# Tuning a nanobody against a Bacillota acyltransferase

The target, an acyltransferase from Bacillota (possibly one domain of it): EPYLISFGNNVHIASGVTFVNHDVTAYMFQNMDNKKYKMRYGEIKIGDNVFVGTNSTILYDVKIGNNVIIGAGSLVNKSIPDGVIVGGVPCKIIGKFDDYKKRIEFIDNM

The starting binder, a nanobody of 114 residues: QVQLVESGGGLVQVGGSLRLSCVVSGSTFSDGLVGWYRQAPGKRREMVADIISDGNANYAGSVKGRFTISRDNAKKTSYLQMNNVKPEDTGVYYCRLLDSGSYWGQGTQVTVSS

Residues are numbered sequentially along each chain, without an antibody numbering scheme. All structures were predicted, and every verdict on binding was computed from their interfaces rather than measured.

The site joined a target loop, carrying Lys78, Ser79 and Pro81, to a strand running from Lys92 to Lys96. It offered positive charges, nonpolar surface at Pro81, Ile93 and Ile94, and backbone available for hydrogen bonding. The nanobody met it with its three binding loops, CDR1, CDR2 and CDR3. At the start, the binder's Asp31 and Asp99 formed salt bridges with the target's Lys78, and its Asp50 formed one with Lys96. The binder's Leu33 lay against the target's Ile93, Ile52 against Ile94, Leu98 against Pro81, and Ser100 against Ser79.

Each candidate carried one swap and was compared with the working design, the best found up to that point.

## CDR1 and CDR2 along the strand

The first candidate had glutamine in place of the binder's Asp50, a swap predicted to be very harmful. Aspartate had paired with the target's Lys96, and with glutamine the nanobody could no longer be placed reliably on the target. Glutamine can form hydrogen bonds, but it is longer and uncharged, so the result suggested that polarity alone could not replace the salt bridge.

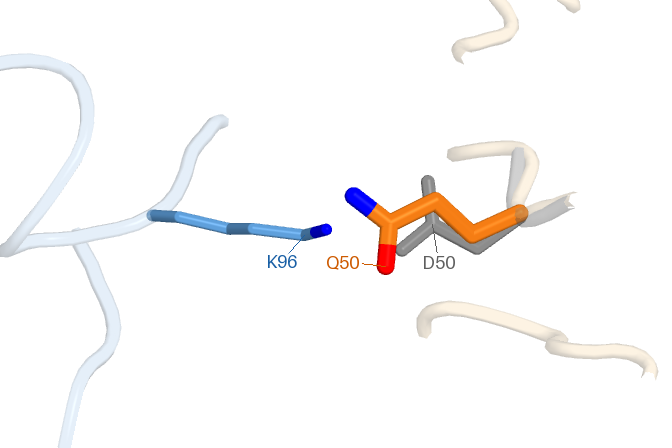
Glutamine in place of Asp50, laid onto the earlier design's pose near the target's Lys96, with the old side chain gray, the new one orange and the target blue. Only one of the repeated predictions is pictured each time, with dashes for its possible hydrogen bonds; the text counts only contacts that most of the models share.

Aspartate in place of Gly32, in CDR1, was also predicted to do great harm. The glycine had only grazed the target's Ile93, yet the candidate had no dependable binding pose. An acid might seem suited to a lysine-rich site, but this position faced a hydrocarbon side chain. There may have been too little room, or the loop may have needed a backbone shape that glycine adopts easily.

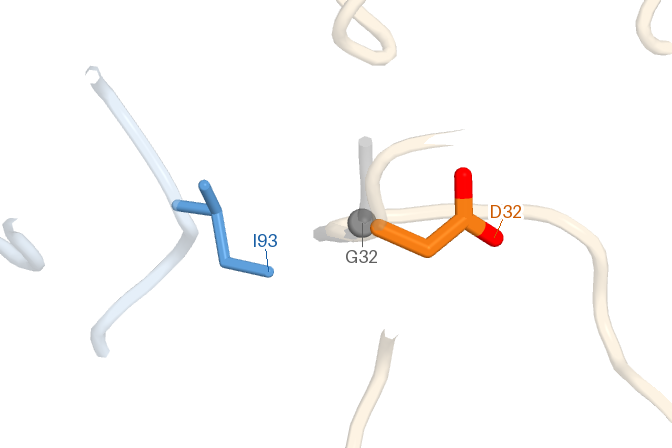
Aspartate in place of Gly32, with the target's Ile93.

## CDR3 against the target loop

Asparagine in place of the binder's Ser100 was predicted to be helpful. Serine had rested against the target's Ser79, whereas asparagine reached Lys78 as well. The binder's Asp31 meanwhile lost its close packing against Lys78 but retained the salt bridge. A somewhat larger polar side chain plausibly fitted this polar stretch of loop better. The candidate became the working design.

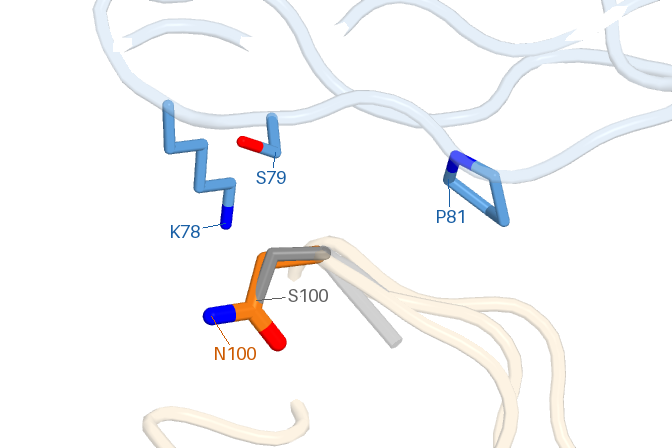
Asparagine in place of Ser100, with the target's Lys78, Ser79 and Pro81.

One position along, tryptophan in place of Gly101 came out as very harmful in the prediction. Glycine had made glancing contact with the target's Pro81, and no convincing complex emerged with tryptophan. Aromatic rings often stack well on proline, but they need space, and the large indole probably crowded the interface or distorted CDR3.

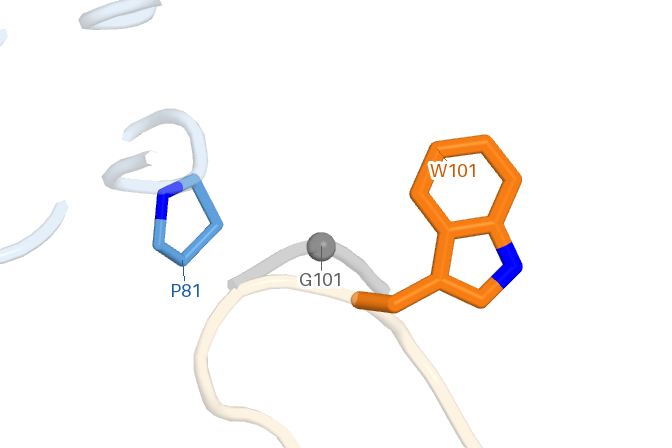
Tryptophan in place of Gly101, with the target's Pro81.

With methionine in place of the binder's Asn100, the predicted effect was harmful. Methionine lay against the same target residues, Lys78 and Ser79, and the binder's Asp31 even recovered its packing against Lys78. The contacts therefore did not explain the decline. A compact amide may simply have suited these polar surroundings better than a long, oily chain, and Asn100 was kept.

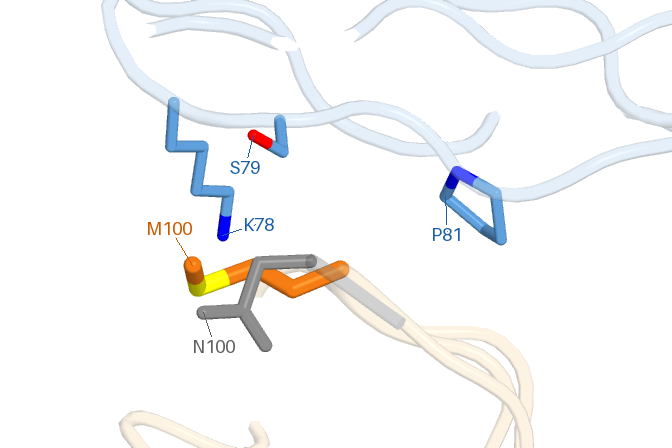
Methionine in place of Asn100, with the target's Lys78, Ser79 and Pro81.

## Charges and their neighbours across the interface

Tyrosine in place of the binder's Asp50 was predicted to be harmful. The salt bridge to the target's Lys96 disappeared, and the nanobody took up a different pose, with the tyrosine against the target's Arg103, Phe106 and Ile107. Such residues are reasonable company for an aromatic ring, but the new arrangement evidently did not make up for the one it replaced.

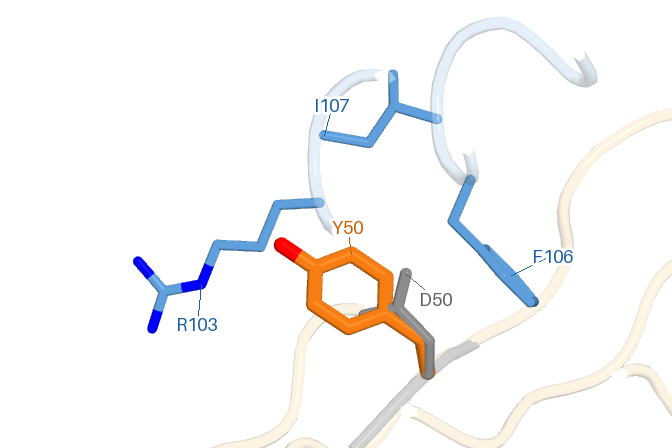
Tyrosine in place of Asp50, with the old binder laid onto the new pose and the target's Arg103, Phe106 and Ile107 drawn.

The next candidate put aspartate in place of Ser102, in CDR3, and the prediction found it helpful. Serine had no consistent contact with the target, and aspartate only brushed Pro81, so direct contacts offered little explanation. Extra negative charge near a lysine-rich site, or an effect on the shape of CDR3, might have contributed. Asp102 joined Asn100 in the working design.

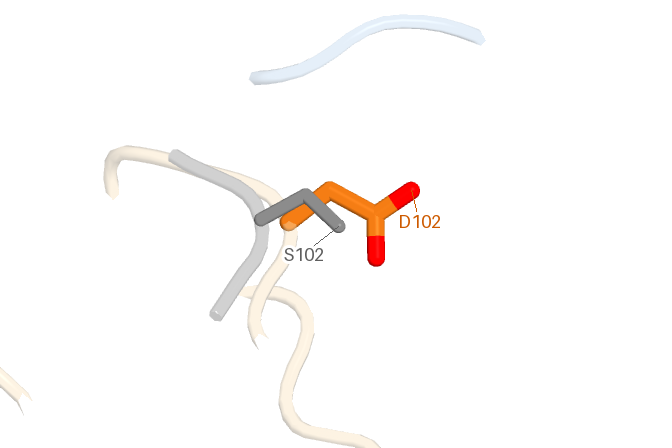
Aspartate in place of Ser102, with no target residue close enough to be drawn.

Leucine in place of the binder's Asp99 had a harmful predicted effect. Aspartate had formed a salt bridge with the target's Lys78, while leucine merely skimmed Ser79, Pro81 and Ile93. The swap both removed a charge and introduced a bulkier, nonpolar group that found no snug fit. This candidate alone could not show which change mattered.

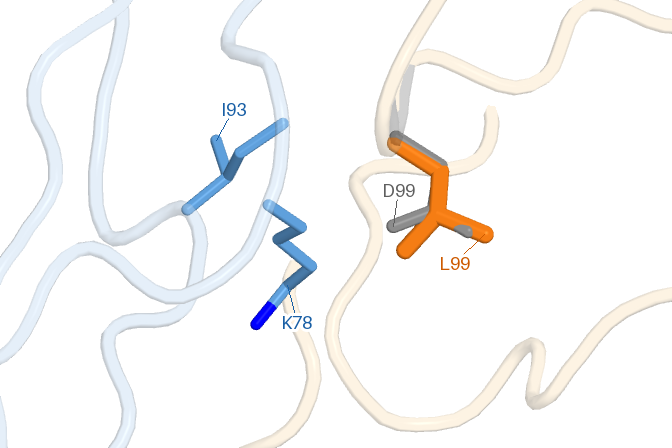
Leucine in place of Asp99, with the target's Lys78 and Ile93.

Tyrosine in place of Asp50 was then tried on the working design that included Asp102, and it was predicted to be very harmful. The pairing with the target's Lys96 was again lost, and this time no trustworthy pose took its place. That gave reason to doubt that the earlier arrangement near Phe106 was a robust alternative.

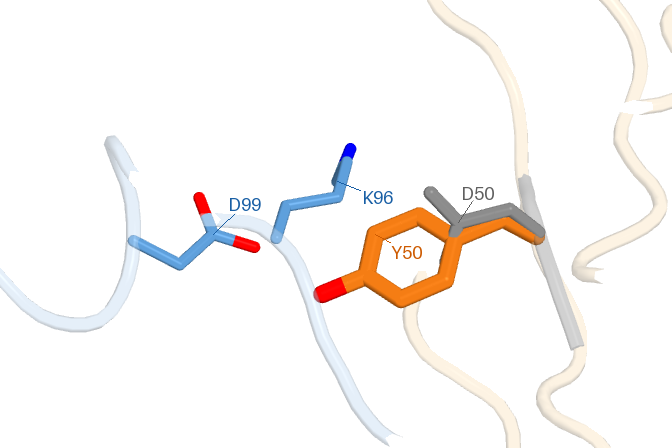
Tyrosine in place of Asp50, laid onto the earlier design's pose near the target's Lys96 and Asp99.

In CDR1, alanine in place of Leu33 was predicted to be severely harmful. Leucine had nestled against the target's Ile93 and, in this working design, Lys96. Alanine kept only faint contact with Ile93. The binder's Ser53 gained a hydrogen bond to the backbone of Ile93, but that did not compensate. The leucine probably supplied important nonpolar packing that a methyl group was too short to provide.

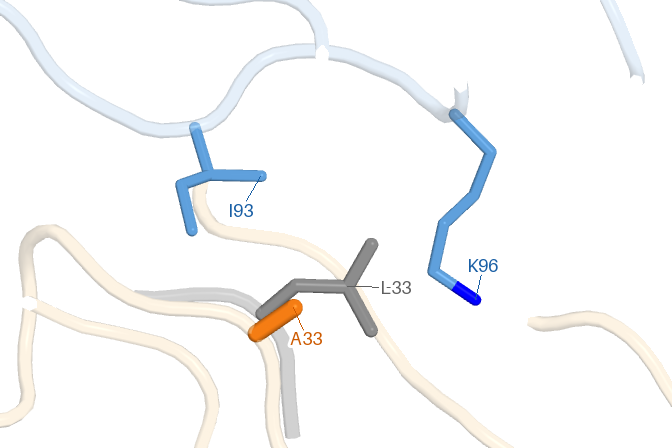
Alanine in place of Leu33, with the target's Ile93 and Lys96.

Arginine in place of the binder's Asp31 reversed a charge and was harmful by prediction. Aspartate had bridged to the target's Lys78, leaned on Lys92 and shared a backbone-to-backbone hydrogen bond with Ile93. Arginine preserved the contacts with Lys92 and Ile93, lay along Lys78 and added a hydrogen bond to the backbone of Ser79. However, it also brought a positive charge close to Lys78. Exchanging attraction for repulsion likely outweighed the added contacts.

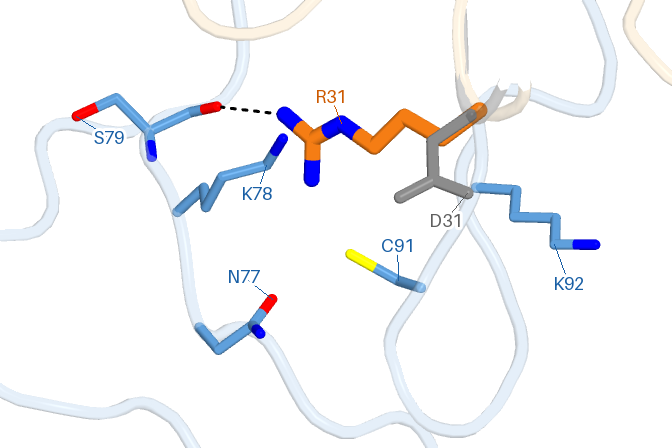
Arginine in place of Asp31, with target residues including Lys78, Ser79 and Lys92.

## CDR3 around Pro81

Glycine in place of the binder's Asn100 was predicted to be a harmful swap. In the working design as now modelled, asparagine lightly touched the target's Lys78, Ser79, Ile80 and Pro81, whereas glycine grazed only Ser79. Glycine may also have loosened the loop. Together with the serine and methionine results, this suggested a preference for a polar side chain of middling size.

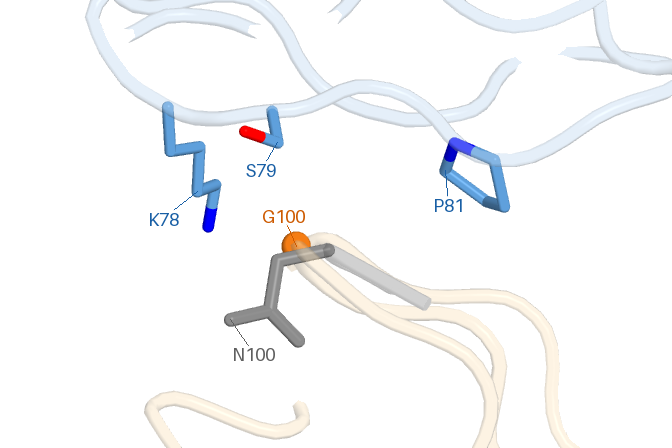
Glycine in place of Asn100, with the target's Lys78, Ser79 and Pro81.

For tyrosine in place of the binder's Leu98, the prediction was one of great harm. Leucine had sat against the target's Pro81 and Val84, a small nonpolar patch, and the tyrosine candidate did not settle into a credible complex. Its rigid ring and hydroxyl group were probably a poor match for the space available.

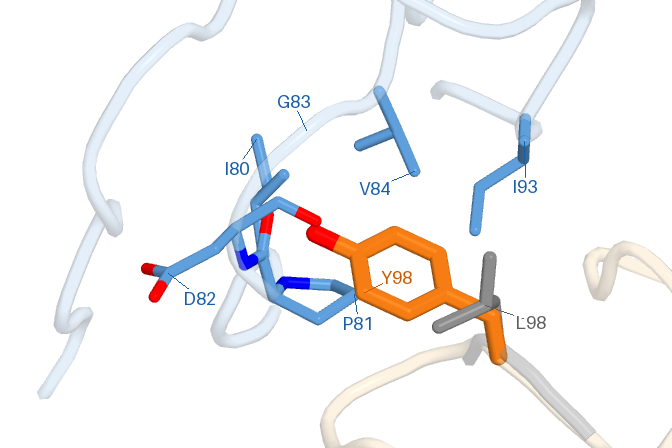
Tyrosine in place of Leu98, laid onto the earlier design's pose among target residues including Pro81, Val84 and Ile93.

Methionine in place of Leu98 was predicted to be harmful too, though less so. It kept the contacts with the target's Pro81 and Val84, so no lost partner accounted for the result. Methionine resembles leucine in volume but is unbranched and more flexible, which hinted that this patch selected for shape as well as nonpolar character.

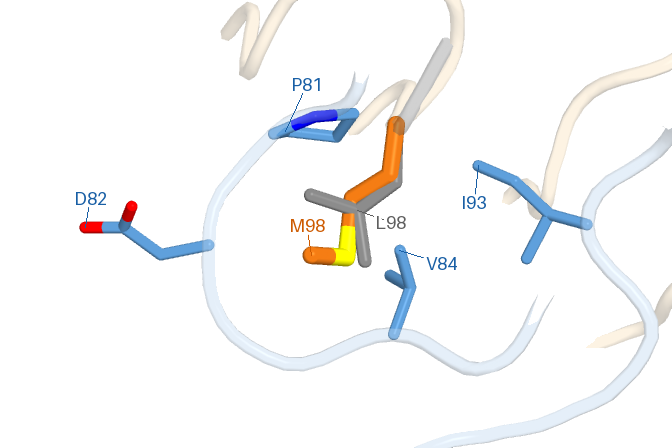
Methionine in place of Leu98, with the target's Pro81, Asp82, Val84 and Ile93.

Phenylalanine in place of the binder's Gly101 proved very harmful in the model. Glycine's light touch on the target's Pro81 gave way to a candidate whose position on the target was uncertain. As with tryptophan, the ring may have lacked room, or CDR3 may have depended on glycine's backbone freedom. Smaller replacements were not tried, so these explanations could not be separated.

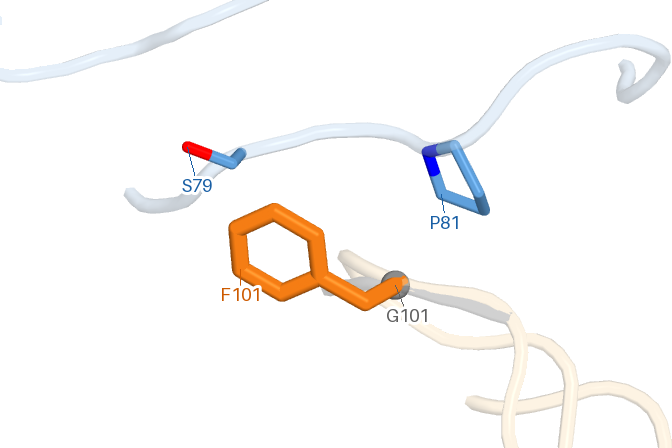
Phenylalanine in place of Gly101, laid onto the earlier design's pose near the target's Ser79 and Pro81.

Serine in place of the binder's Asp99 was predicted to be harmless, leaving the outcome about unchanged. The salt bridge to the target's Lys78 vanished, and serine made only slight contact with Ser79, Ile80, Pro81 and Ile93. This bridge thus appeared dispensable, perhaps because the binder's Asp31 could pair with the same lysine. The earlier harm from leucine more likely reflected bulk or nonpolar character than lost charge. With nothing gained, the working design kept Asp99.

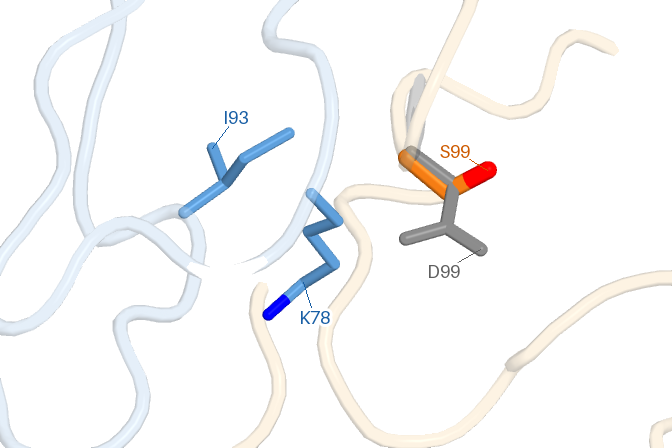
Serine in place of Asp99, with the target's Lys78 and Ile93.

## The strand from Lys92 to Lys96

Alanine in place of Ile52, in CDR2, was predicted to be helpful. Despite its smaller size, alanine still lay against the target's Ile94. Nearby, the binder's Leu33 gained contact with the target's Gly95, and its Ser53 with Lys92. Trimming the side chain may have let the nanobody sit closer to the strand. The binder's Asp50 also came near the target's Asp99, a like charge, but any cost was apparently outweighed. Ala52 was carried into the working design.

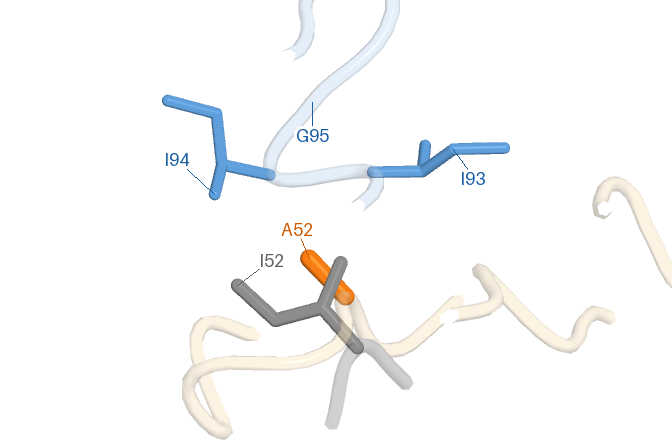
Alanine in place of Ile52, with the target's Ile93, Ile94 and Gly95.

Tryptophan in place of the binder's Gly32 was predicted to be highly harmful. Where glycine had just brushed the target's Ile93, tryptophan pressed against both Ile93 and Lys78. The binder's Asp50 packed against Lys96 and was no longer close to the target's Asp99, which gained a hydrogen bond from the binder's Asn58. However, the binder's Leu33 lost contact with Gly95, and its Leu98 with Val84. The ring may have acted as a wedge, making contacts of its own while disturbing both leucines. As with aspartate, adding a side chain here seemed to spoil a close fit.

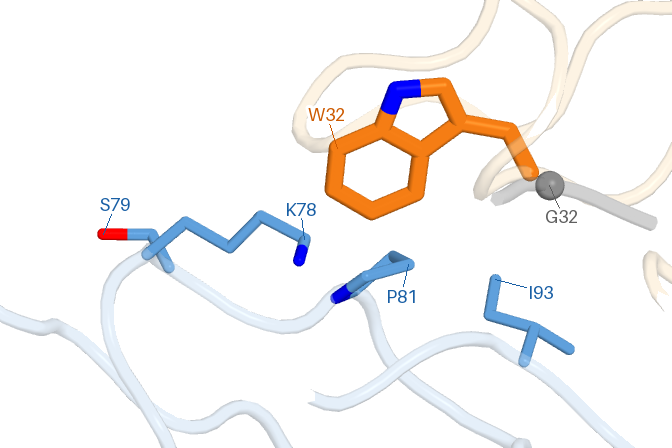
Tryptophan in place of Gly32, with the target's Lys78, Ser79, Pro81 and Ile93.

Serine in place of the binder's Asp50 was predicted to be very harmful. Aspartate had been bridging to the target's Lys96 while lying near the target's Asp99, and with serine no reliable pose was found. Any relief from repulsion seemed to count for less than the lost bridge. Glutamine, tyrosine and serine differ widely in size, but all are neutral, which pointed to charge as the likely requirement.

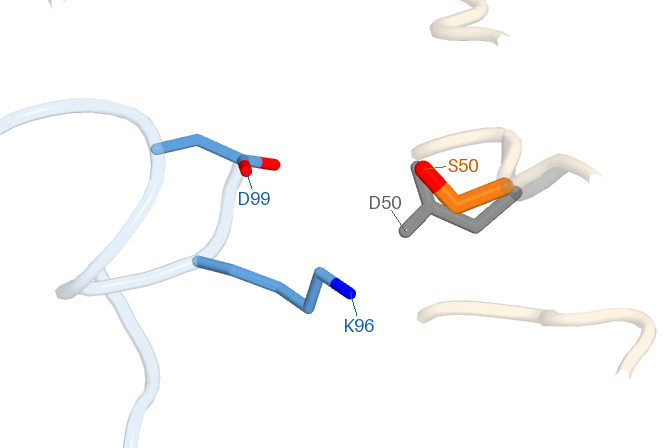
Serine in place of Asp50, laid onto the earlier design's pose near the target's Lys96 and Asp99.

## The resulting design

The best design overall: QVQLVESGGGLVQVGGSLRLSCVVSGSTFSDGLVGWYRQAPGKRREMVADIASDGNANYAGSVKGRFTISRDNAKKTSYLQMNNVKPEDTGVYYCRLLDNGDYWGQGTQVTVSS

It carried alanine in place of Ile52, asparagine in place of Ser100 and aspartate in place of Ser102. It was predicted to be far better than the starting nanobody, although confidence in its modelled interface was only moderate. In that model, the backbones of the binder's Asp31 and Ser53 both hydrogen-bonded to the backbone of the target's Ile93. Neither Asn100 nor Asp102 was among the principal contacts, so their contribution may have been indirect.

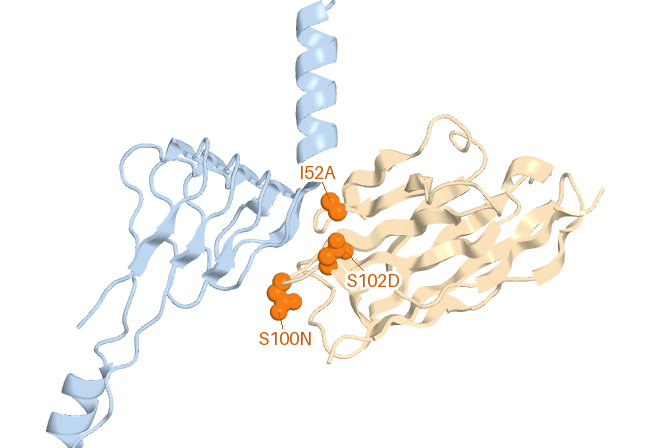
The whole final complex, with the target pale blue, the binder pale orange and the side chains that differ from the start as orange spheres.

## What this target wants from a binder

The predictions favored an interface held by well-placed acids and closely fitted leucines. Aspartate at binder position 50, facing the target's Lys96, was the clearest preference, and aspartate also did better than arginine at position 31, beside Lys78. Leucine was favored at position 33, against the target's Ile93, and at position 98, against Pro81 and Val84.

Around these anchors, the predictions favored compact residues: glycine at binder positions 32 and 101, alanine at 52, asparagine at 100 and aspartate at 102. Position 99 accepted either aspartate or serine, but fared worse with leucine.

The swaps to avoid, by the same predictions, were those that neutralized Asp50, set a positive charge beside the target's Lys78, shortened Leu33, reshaped Leu98, or put a sizeable side chain on either glycine. Every aromatic swap tried was predicted to be harmful, even when it made new contacts.